# Mutations in a nanobody against a putative pterin-4-alpha-carbinolamine dehydratase

A tryptophan, in a loop between a helix and a strand, marks the site on the target, a putative pterin-4-alpha-carbinolamine dehydratase from Anaerolinea thermolimosa. The binder is a 126-residue nanobody. All structures and binding changes here are computed, and none is measured.

Target: MPDLHLMKCVPCHGQVLPLTRDEITSLLPQVGTWNLVEERGELRLQRRVKTSGFRGAIKLANQIAEIAEQEDHHPSMLVEYGWLTITWWTHAIGGLHKNDFIMAAKTDQLIEDLR

Starting binder: QVQLQESGGGLVQAGGSLRLSCAASGGDIYLGAMAWFRQAPGKAREFAAGITRLGDDIDYEDSVKGRFTISRDNAKNTMYLQMNSLKPEDTAVYYCAASIIVRRGLLGIEEHYDYWGKGTQVTVSS

Folding the sequences together gives this model.
Amino acid sequence: MPDLHLMKCVPCHGQVLPLTRDEITSLLPQVGTWNLVEERGELRLQRRVKTSGFRGAIKLANQIAEIAEQEDHHPSMLVEYGWLTITWWTHAIGGLHKNDFIMAAKTDQLIEDLR
Amino acid sequence: QVQLQESGGGLVQAGGSLRLSCAASGGDIYLGAMAWFRQAPGKAREFAAGITRLGDDIDYEDSVKGRFTISRDNAKNTMYLQMNSLKPEDTAVYYCAASIIVRRGLLGIEEHYDYWGKGTQVTVSS
């Protein structure tokens, strides 16, 4: 299985179908630190990360924003005192694309590198 | 296919404790939500406790709050239910349930779980 964090995102337009349940299941072991959540009928990858206070959450969010800009694929993020919640999905297709798994894996690598 | 196996059931006196385990096996296992449901004789199966993969969401049925503690060990693909201060009303078959998907606020809904164990009997004598 290829290492997701080393892969590059590809452009994704609204005519591309979301990943199937079987495709998602095969990718989930590589992003085992993420919940597969359903919100508003759409599947998303979500992780809640403990941080050093509010400033720590902001700092981590900015670092994730850097990789999001590099790959032109962007998450939602909820900043709270001591926590950052990161959610990846592909809005244009209303679900999950391989890009979302790539970005979740890159996010994990970023967090691991900061330790 | 994911298979769930409960263990740890048995006979215990009121006020006693039991620890249930649910081991998941089969392939590359990823389970986003896991829960315990229970079915007393002559009653519908009801939610007891549920937990997400990351432990960031935990829910309990009101009658077990403060007495039962759910936990999971993802490295062992195992969920636990520590049951303290047991009452005769806790007598039931306890079922392990699991889903790949987390639906927040819905840990207690049977229809959201894809995989079920065969159950383990817990009997609490007065």

Numbering runs sequentially along each chain, without an antibody scheme. Residues belong to the binder unless assigned to the target. Each mutant is built on and compared with the incumbent, the best design so far.

## 1. Leu54Phe + Asp56Tyr + Ile101Met

In CDR2, Leu54 rests on target Thr33 and Asn35, and Asp56 hydrogen-bonds to that asparagine. Ile101 in CDR3 contacts target Leu36 and Leu43. With these mutations, the predicted hold on the target loosens. Phe54 and Met101 keep the same partners, while Tyr56 trades the hydrogen bond for packing on target Trp83, a possible cause of the decline.

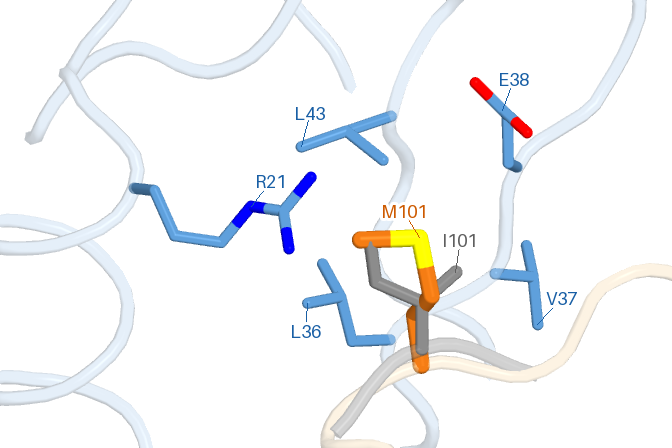
Ile101Met beside target Leu36 and Leu43, with the old side chain gray, the new one orange and target residues blue. Throughout, dashed lines are the polar contacts of just the one model drawn; the text counts only contacts that most of the models share.

## 2. Asp56Phe

Asp56, the partner of target Asn35, now changes alone. Predicted affinity decreases relative to the incumbent. Phe56 lies against target Arg48 and Trp83, but this packing apparently cannot replace the hydrogen bond.

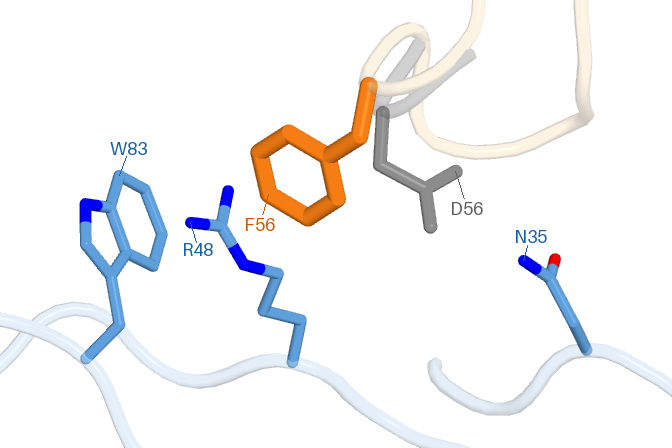
Asp56Phe with target Asn35, Arg48 and Trp83.

## 3. Leu54Met

Methionine replaces the branched leucine lying on target Thr33 and Asn35. In this mutant, the modelled hold is stronger, and it becomes the incumbent. Met54 touches only the threonine, and Arg103 no longer sits near the like-charged target Arg21. Reduced repulsion may help, though the local contacts do not explain the gain.

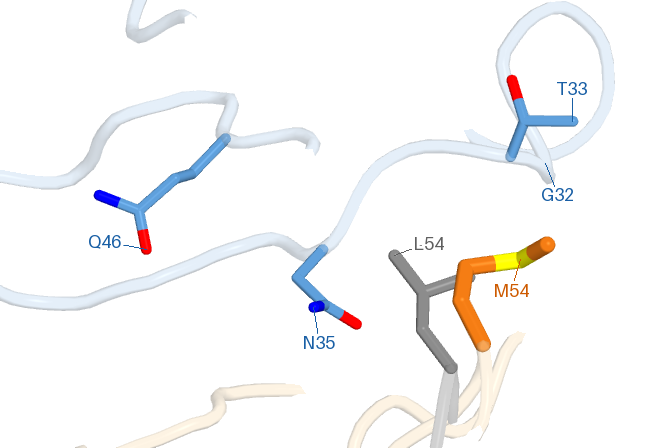
Leu54Met with target Thr33 and Asn35.

## 4. Tyr30Asp + Thr52Val + Ile100Asp

Tyr30 in CDR1 lies on target Leu28 and hydrogen-bonds to the backbone of target Trp34 and Leu36. Thr52 grazes target Asn35, and Ile100 grazes target Thr25, Leu28 and Leu36. For this mutant, predicted affinity declines sharply. No reliable binding mode emerges. Placing carboxylates beside leucines is probably costly, but no mutation is isolated.

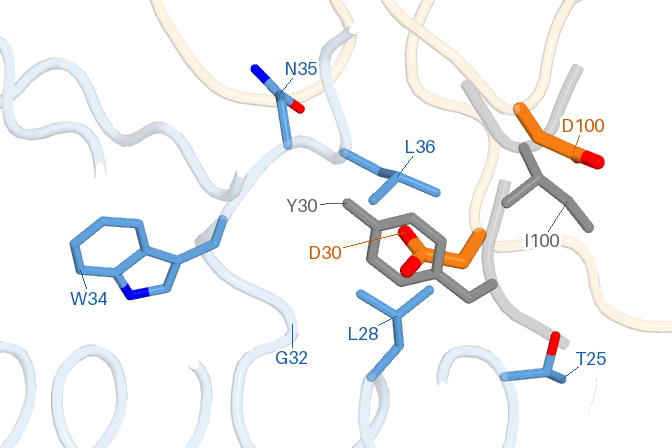
Tyr30Asp and Ile100Asp with target Leu28, Trp34 and Leu36.

## 5. Arg53Lys + Val102Ile + Arg104Pro

Arg53 hydrogen-bonds to the backbone of target Gly32, and Arg104 to target Gln46. Val102 covers target Asn35 and Val37 and pairs, backbone to backbone, with target Leu36 and Glu38. With these mutations, the computed hold loosens. Ile102 preserves the valine's contacts, but Lys53 merely touches the glycine and Pro104 rests on target Glu39. Either lost hydrogen bond could be responsible.

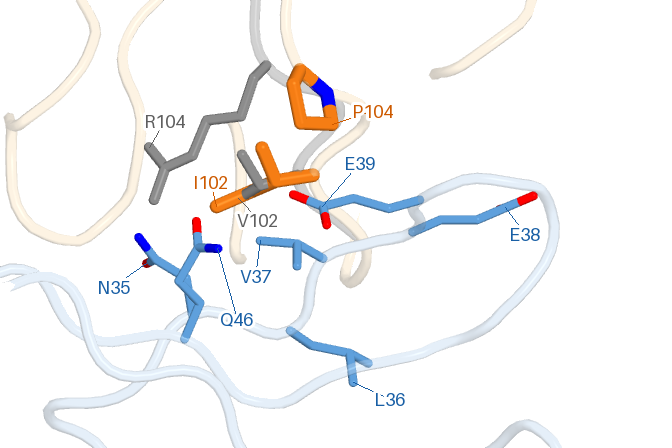
Val102Ile and Arg104Pro with target Val37, Glu39 and Gln46.

## 6. Arg53Tyr

Tyrosine replaces the arginine that touches target Gly32 and bonds to its backbone. Predicted affinity decreases greatly. Tyr53 keeps the contact without the bond, suggesting that a rigid ring cannot present a donor as the flexible arginine does.

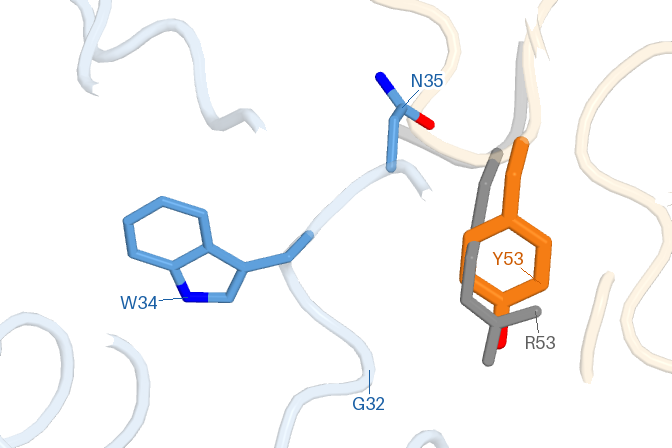
Arg53Tyr with target Gly32, Trp34 and Asn35.

## 7. Asp56Arg + Ile101Lys + Val102Gln

Asp56 bonds to target Asn35, Ile101 contacts target Leu36, Glu38 and Leu43, and Val102 lies along the target strand. In this mutant, the expected hold is far weaker. The model cannot place the binder with confidence. Polar side chains plausibly suit the leucine and valine surface poorly, although the charge reversal at 56 may contribute.

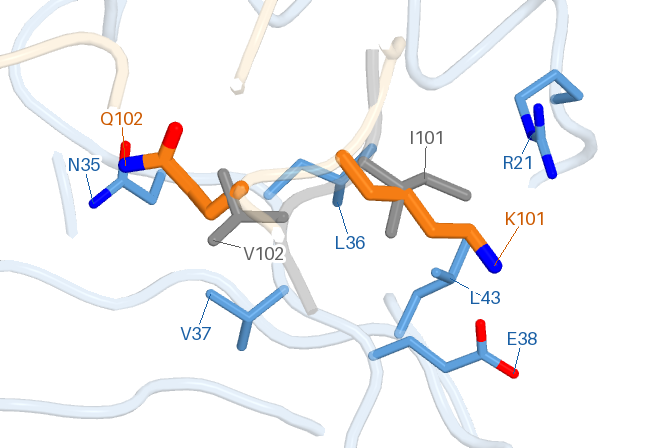
Val102Gln and Ile101Lys, laid onto the earlier design's pose, with target Leu36, Val37 and Leu43.

## 8. Ile100Lys + Ile101Ala + Arg104Thr

Ile100 brushes the target helix, Ile101 covers target Leu36 and Leu43, and Arg104 bonds to target Gln46. For this mutant, computed affinity declines steeply. Again the pose is uncertain. Removing both isoleucines probably strips away nonpolar packing, and threonine may be too short to reach the glutamine.

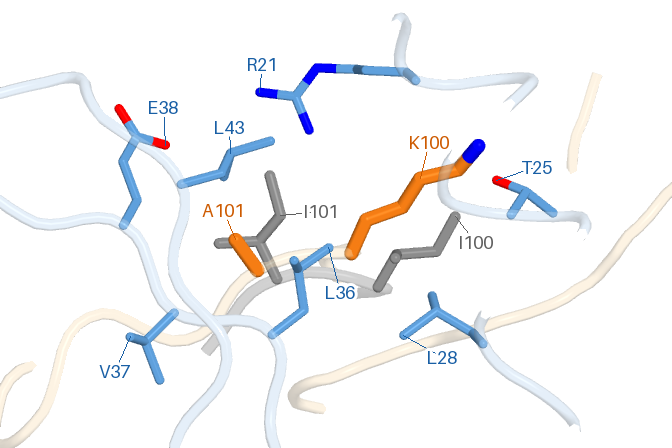
Ile101Ala and Ile100Lys with target Leu28, Leu36 and Leu43.

## 9. Tyr30Phe

This mutation removes only the hydroxyl of Tyr30, the residue bonded to the backbone of target Trp34 and Leu36. The predicted hold loosens. Phe30 still lies on target Leu28 but makes neither bond, which points to the hydroxyl as an anchor.

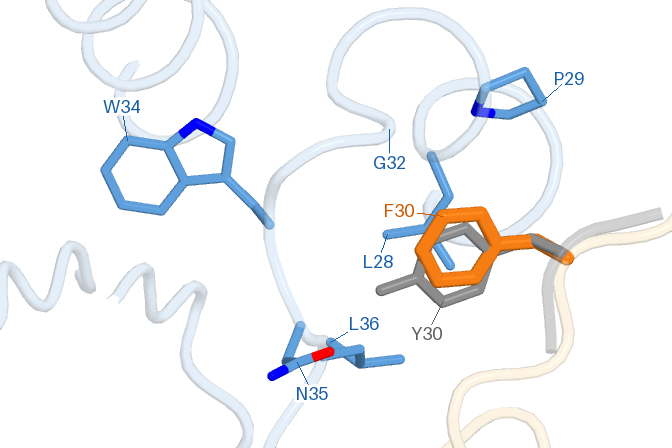
Tyr30Phe with target Leu28, Trp34 and Leu36.

## 10. Arg53Lys + Met54Asp + Val102Ile

Arg53 bonds to target Gly32, Met54 touches target Thr33, and Val102 pairs with the target strand. Predicted affinity increases, making this mutant the incumbent. Lys53 keeps the glycine bond, and both it and Asp54 hydrogen-bond to target Asn35, which Asp56 releases. Ile102 retains the backbone pairing, while Ile100 settles against target Arg21 and Leu28.

Mutant 5 shares the lysine and isoleucine, so the different outcome presumably reflects gaining Asp54, keeping Arg104, or both.

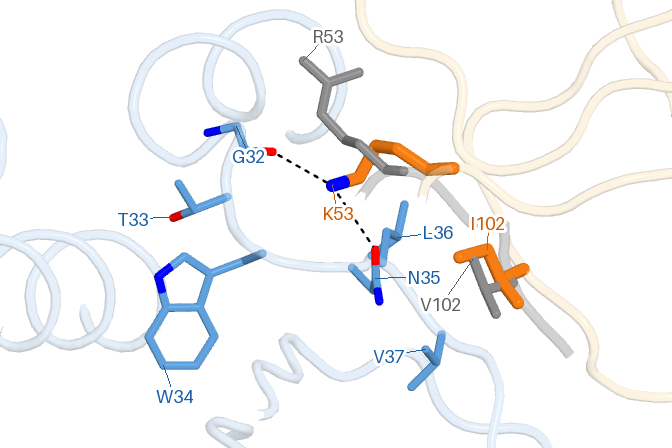
Val102Ile and Arg53Lys with target Gly32, Asn35 and Val37.

## 11. Asp28Asn + Ala33Gln + Ser99Glu

Asp28 in CDR1 rests on target Pro29, whereas Ala33 and Ser99 have no consistent target partner. In this mutant, the modelled hold is stronger, and it replaces the incumbent. Asn28 stays on the proline and Gln33 finds no steady contact, but Glu99 forms a salt bridge with target Arg21. Tyr30 also gains packing on target Leu36. The charge pair is the likeliest explanation, though it is not tested alone.

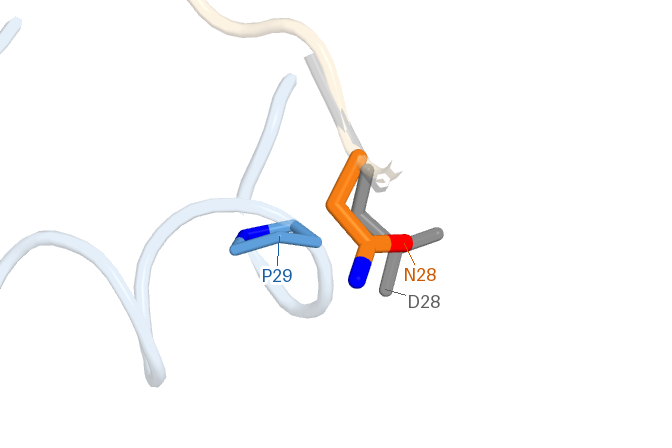
Asp28Asn with target Pro29.

## 12. Lys53Met + Asp54Gln + Ile100Phe

Lys53 bonds to target Gly32 and, with Asp54, to target Asn35. Ile100 fits against target Arg21, Leu28 and Leu36. For this mutant, predicted affinity declines markedly. Met53 and Gln54 only skim the target, and Phe100 leaves the leucines to lie on target Arg21 and Thr25. Lost hydrogen bonds and lost nonpolar packing may both matter.

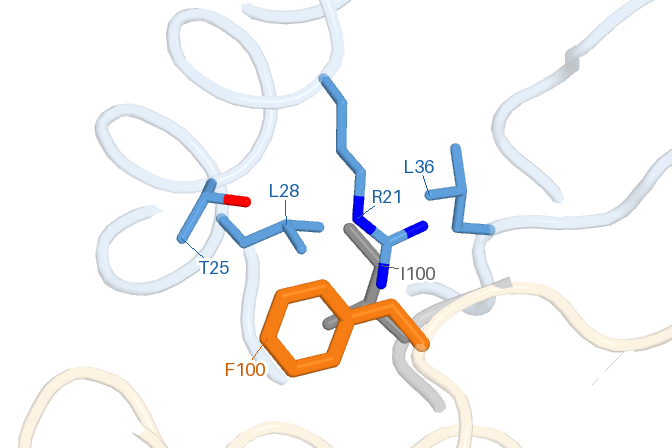
Ile100Phe with target Arg21, Thr25, Leu28 and Leu36.

## 13. Lys53Trp

Tryptophan replaces the lysine bridging target Gly32 and Asn35. The computed hold loosens greatly. Trp53 makes no stable contact, and Tyr30 loses its bond to target Trp34 and some of its packing. The bulky ring appears to unsettle this neighboring anchor while forfeiting the lysine's bonds.

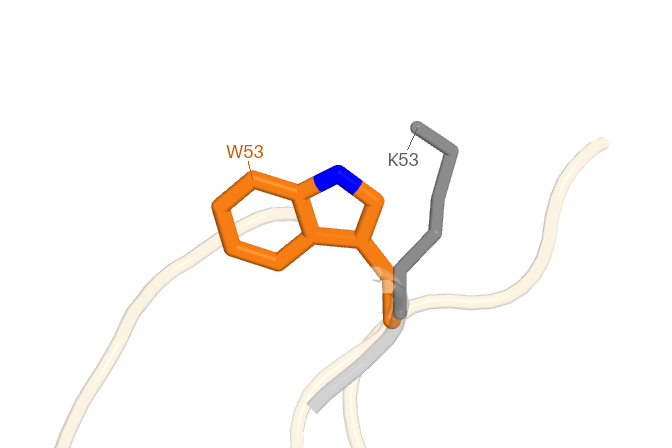
Lys53Trp, with the old binder laid onto the new pose and no target residue near enough to draw.

## 14. Lys53Arg + Asp54Leu + Ile102Val

These mutations restore starting residues in place of Lys53 and Asp54, both bonded to target Asn35, and Ile102, which lies on target Asn35 and Val37. Predicted affinity decreases greatly. Arg53 still bonds to target Gly32 and Val102 keeps the backbone pairing, but neither Arg53 nor Leu54 bonds to the asparagine. That loss may explain much of the drop, though the valine also gives up contact with target Val37.

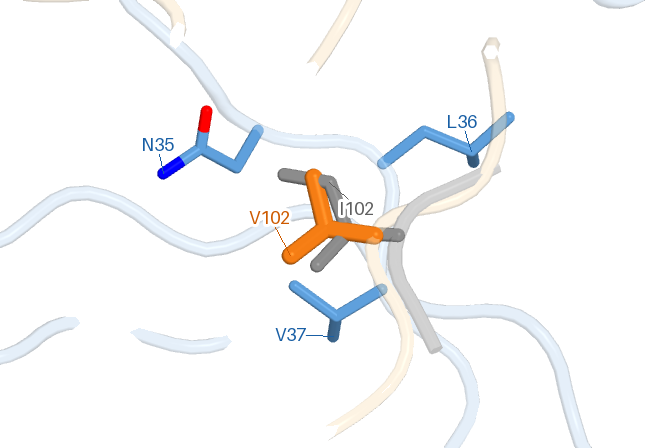
Ile102Val with target Asn35, Leu36 and Val37.

## 15. Tyr30Trp + Ile101Val + Ile102Leu

Tyr30 bonds to the backbone of target Trp34 and Leu36, Ile101 covers target Leu36 and Leu43, and Ile102 pairs with target Leu36 and Glu38. In this mutant, the predicted hold is much weaker. Val101 keeps its partners, but Trp30 packs without either hydrogen bond, Leu102 loses the bond to target Glu38, and Lys53 releases target Asn35. These polar losses together offer a plausible reason.

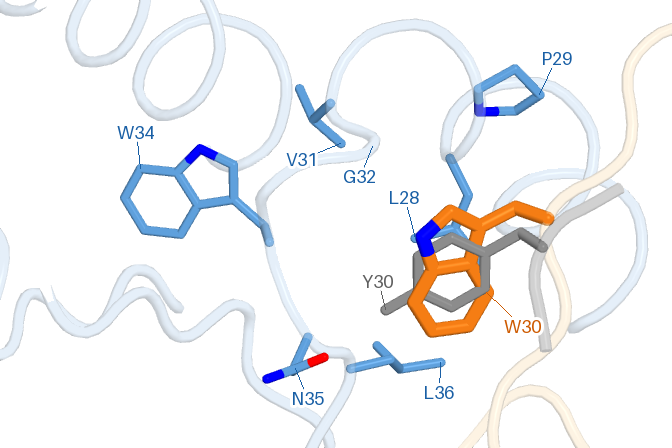
Tyr30Trp with target Leu28, Trp34, Asn35 and Leu36.

## What the predictions favor

The best design is mutant 11, carrying Asp28Asn + Ala33Gln + Arg53Lys + Leu54Asp + Ser99Glu + Val102Ile. Its interface is modelled with confidence, and its predicted affinity is far above that of the starting binder.

Final binder: QVQLQESGGGLVQAGGSLRLSCAASGGNIYLGQMAWFRQAPGKAREFAAGITKDGDDIDYEDSVKGRFTISRDNAKNTMYLQMNSLKPEDTAVYYCAAEIIIRRGLLGIEEHYDYWGKGTQVTVSS

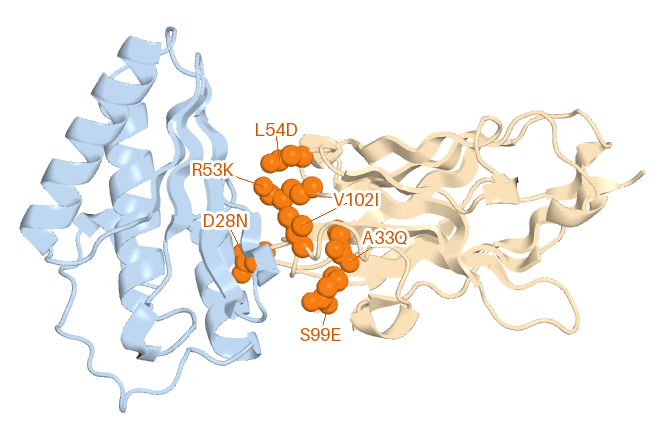
The final complex, with the target pale blue, the binder pale orange and side chains that differ from the start as orange spheres.

The predictions favor a binder that satisfies the target's exposed backbone. Tyrosine at 30 bonds to target Trp34 and Leu36, lysine or arginine at 53 reaches target Gly32, and a beta-branched residue at 102 pairs with target Leu36 and Glu38. Target Asn35 appears to want polar partners, supplied by Lys53 and Asp54 in the best design.

Isoleucines at 100 and 101 suit the nonpolar patch of target Leu28, Leu36 and Leu43. Complementary charges flank it, with Glu99 and Asp114 meeting target Arg21, and Arg103 meeting target Glu38. Most of these preferences rest on combined mutations.

Single mutations argue against removing the Tyr30 hydroxyl or placing aromatic rings at 53 or 56. Combined mutants also caution against charged or polar side chains at 100 to 102, and against exchanging hydrogen bonds for bulk.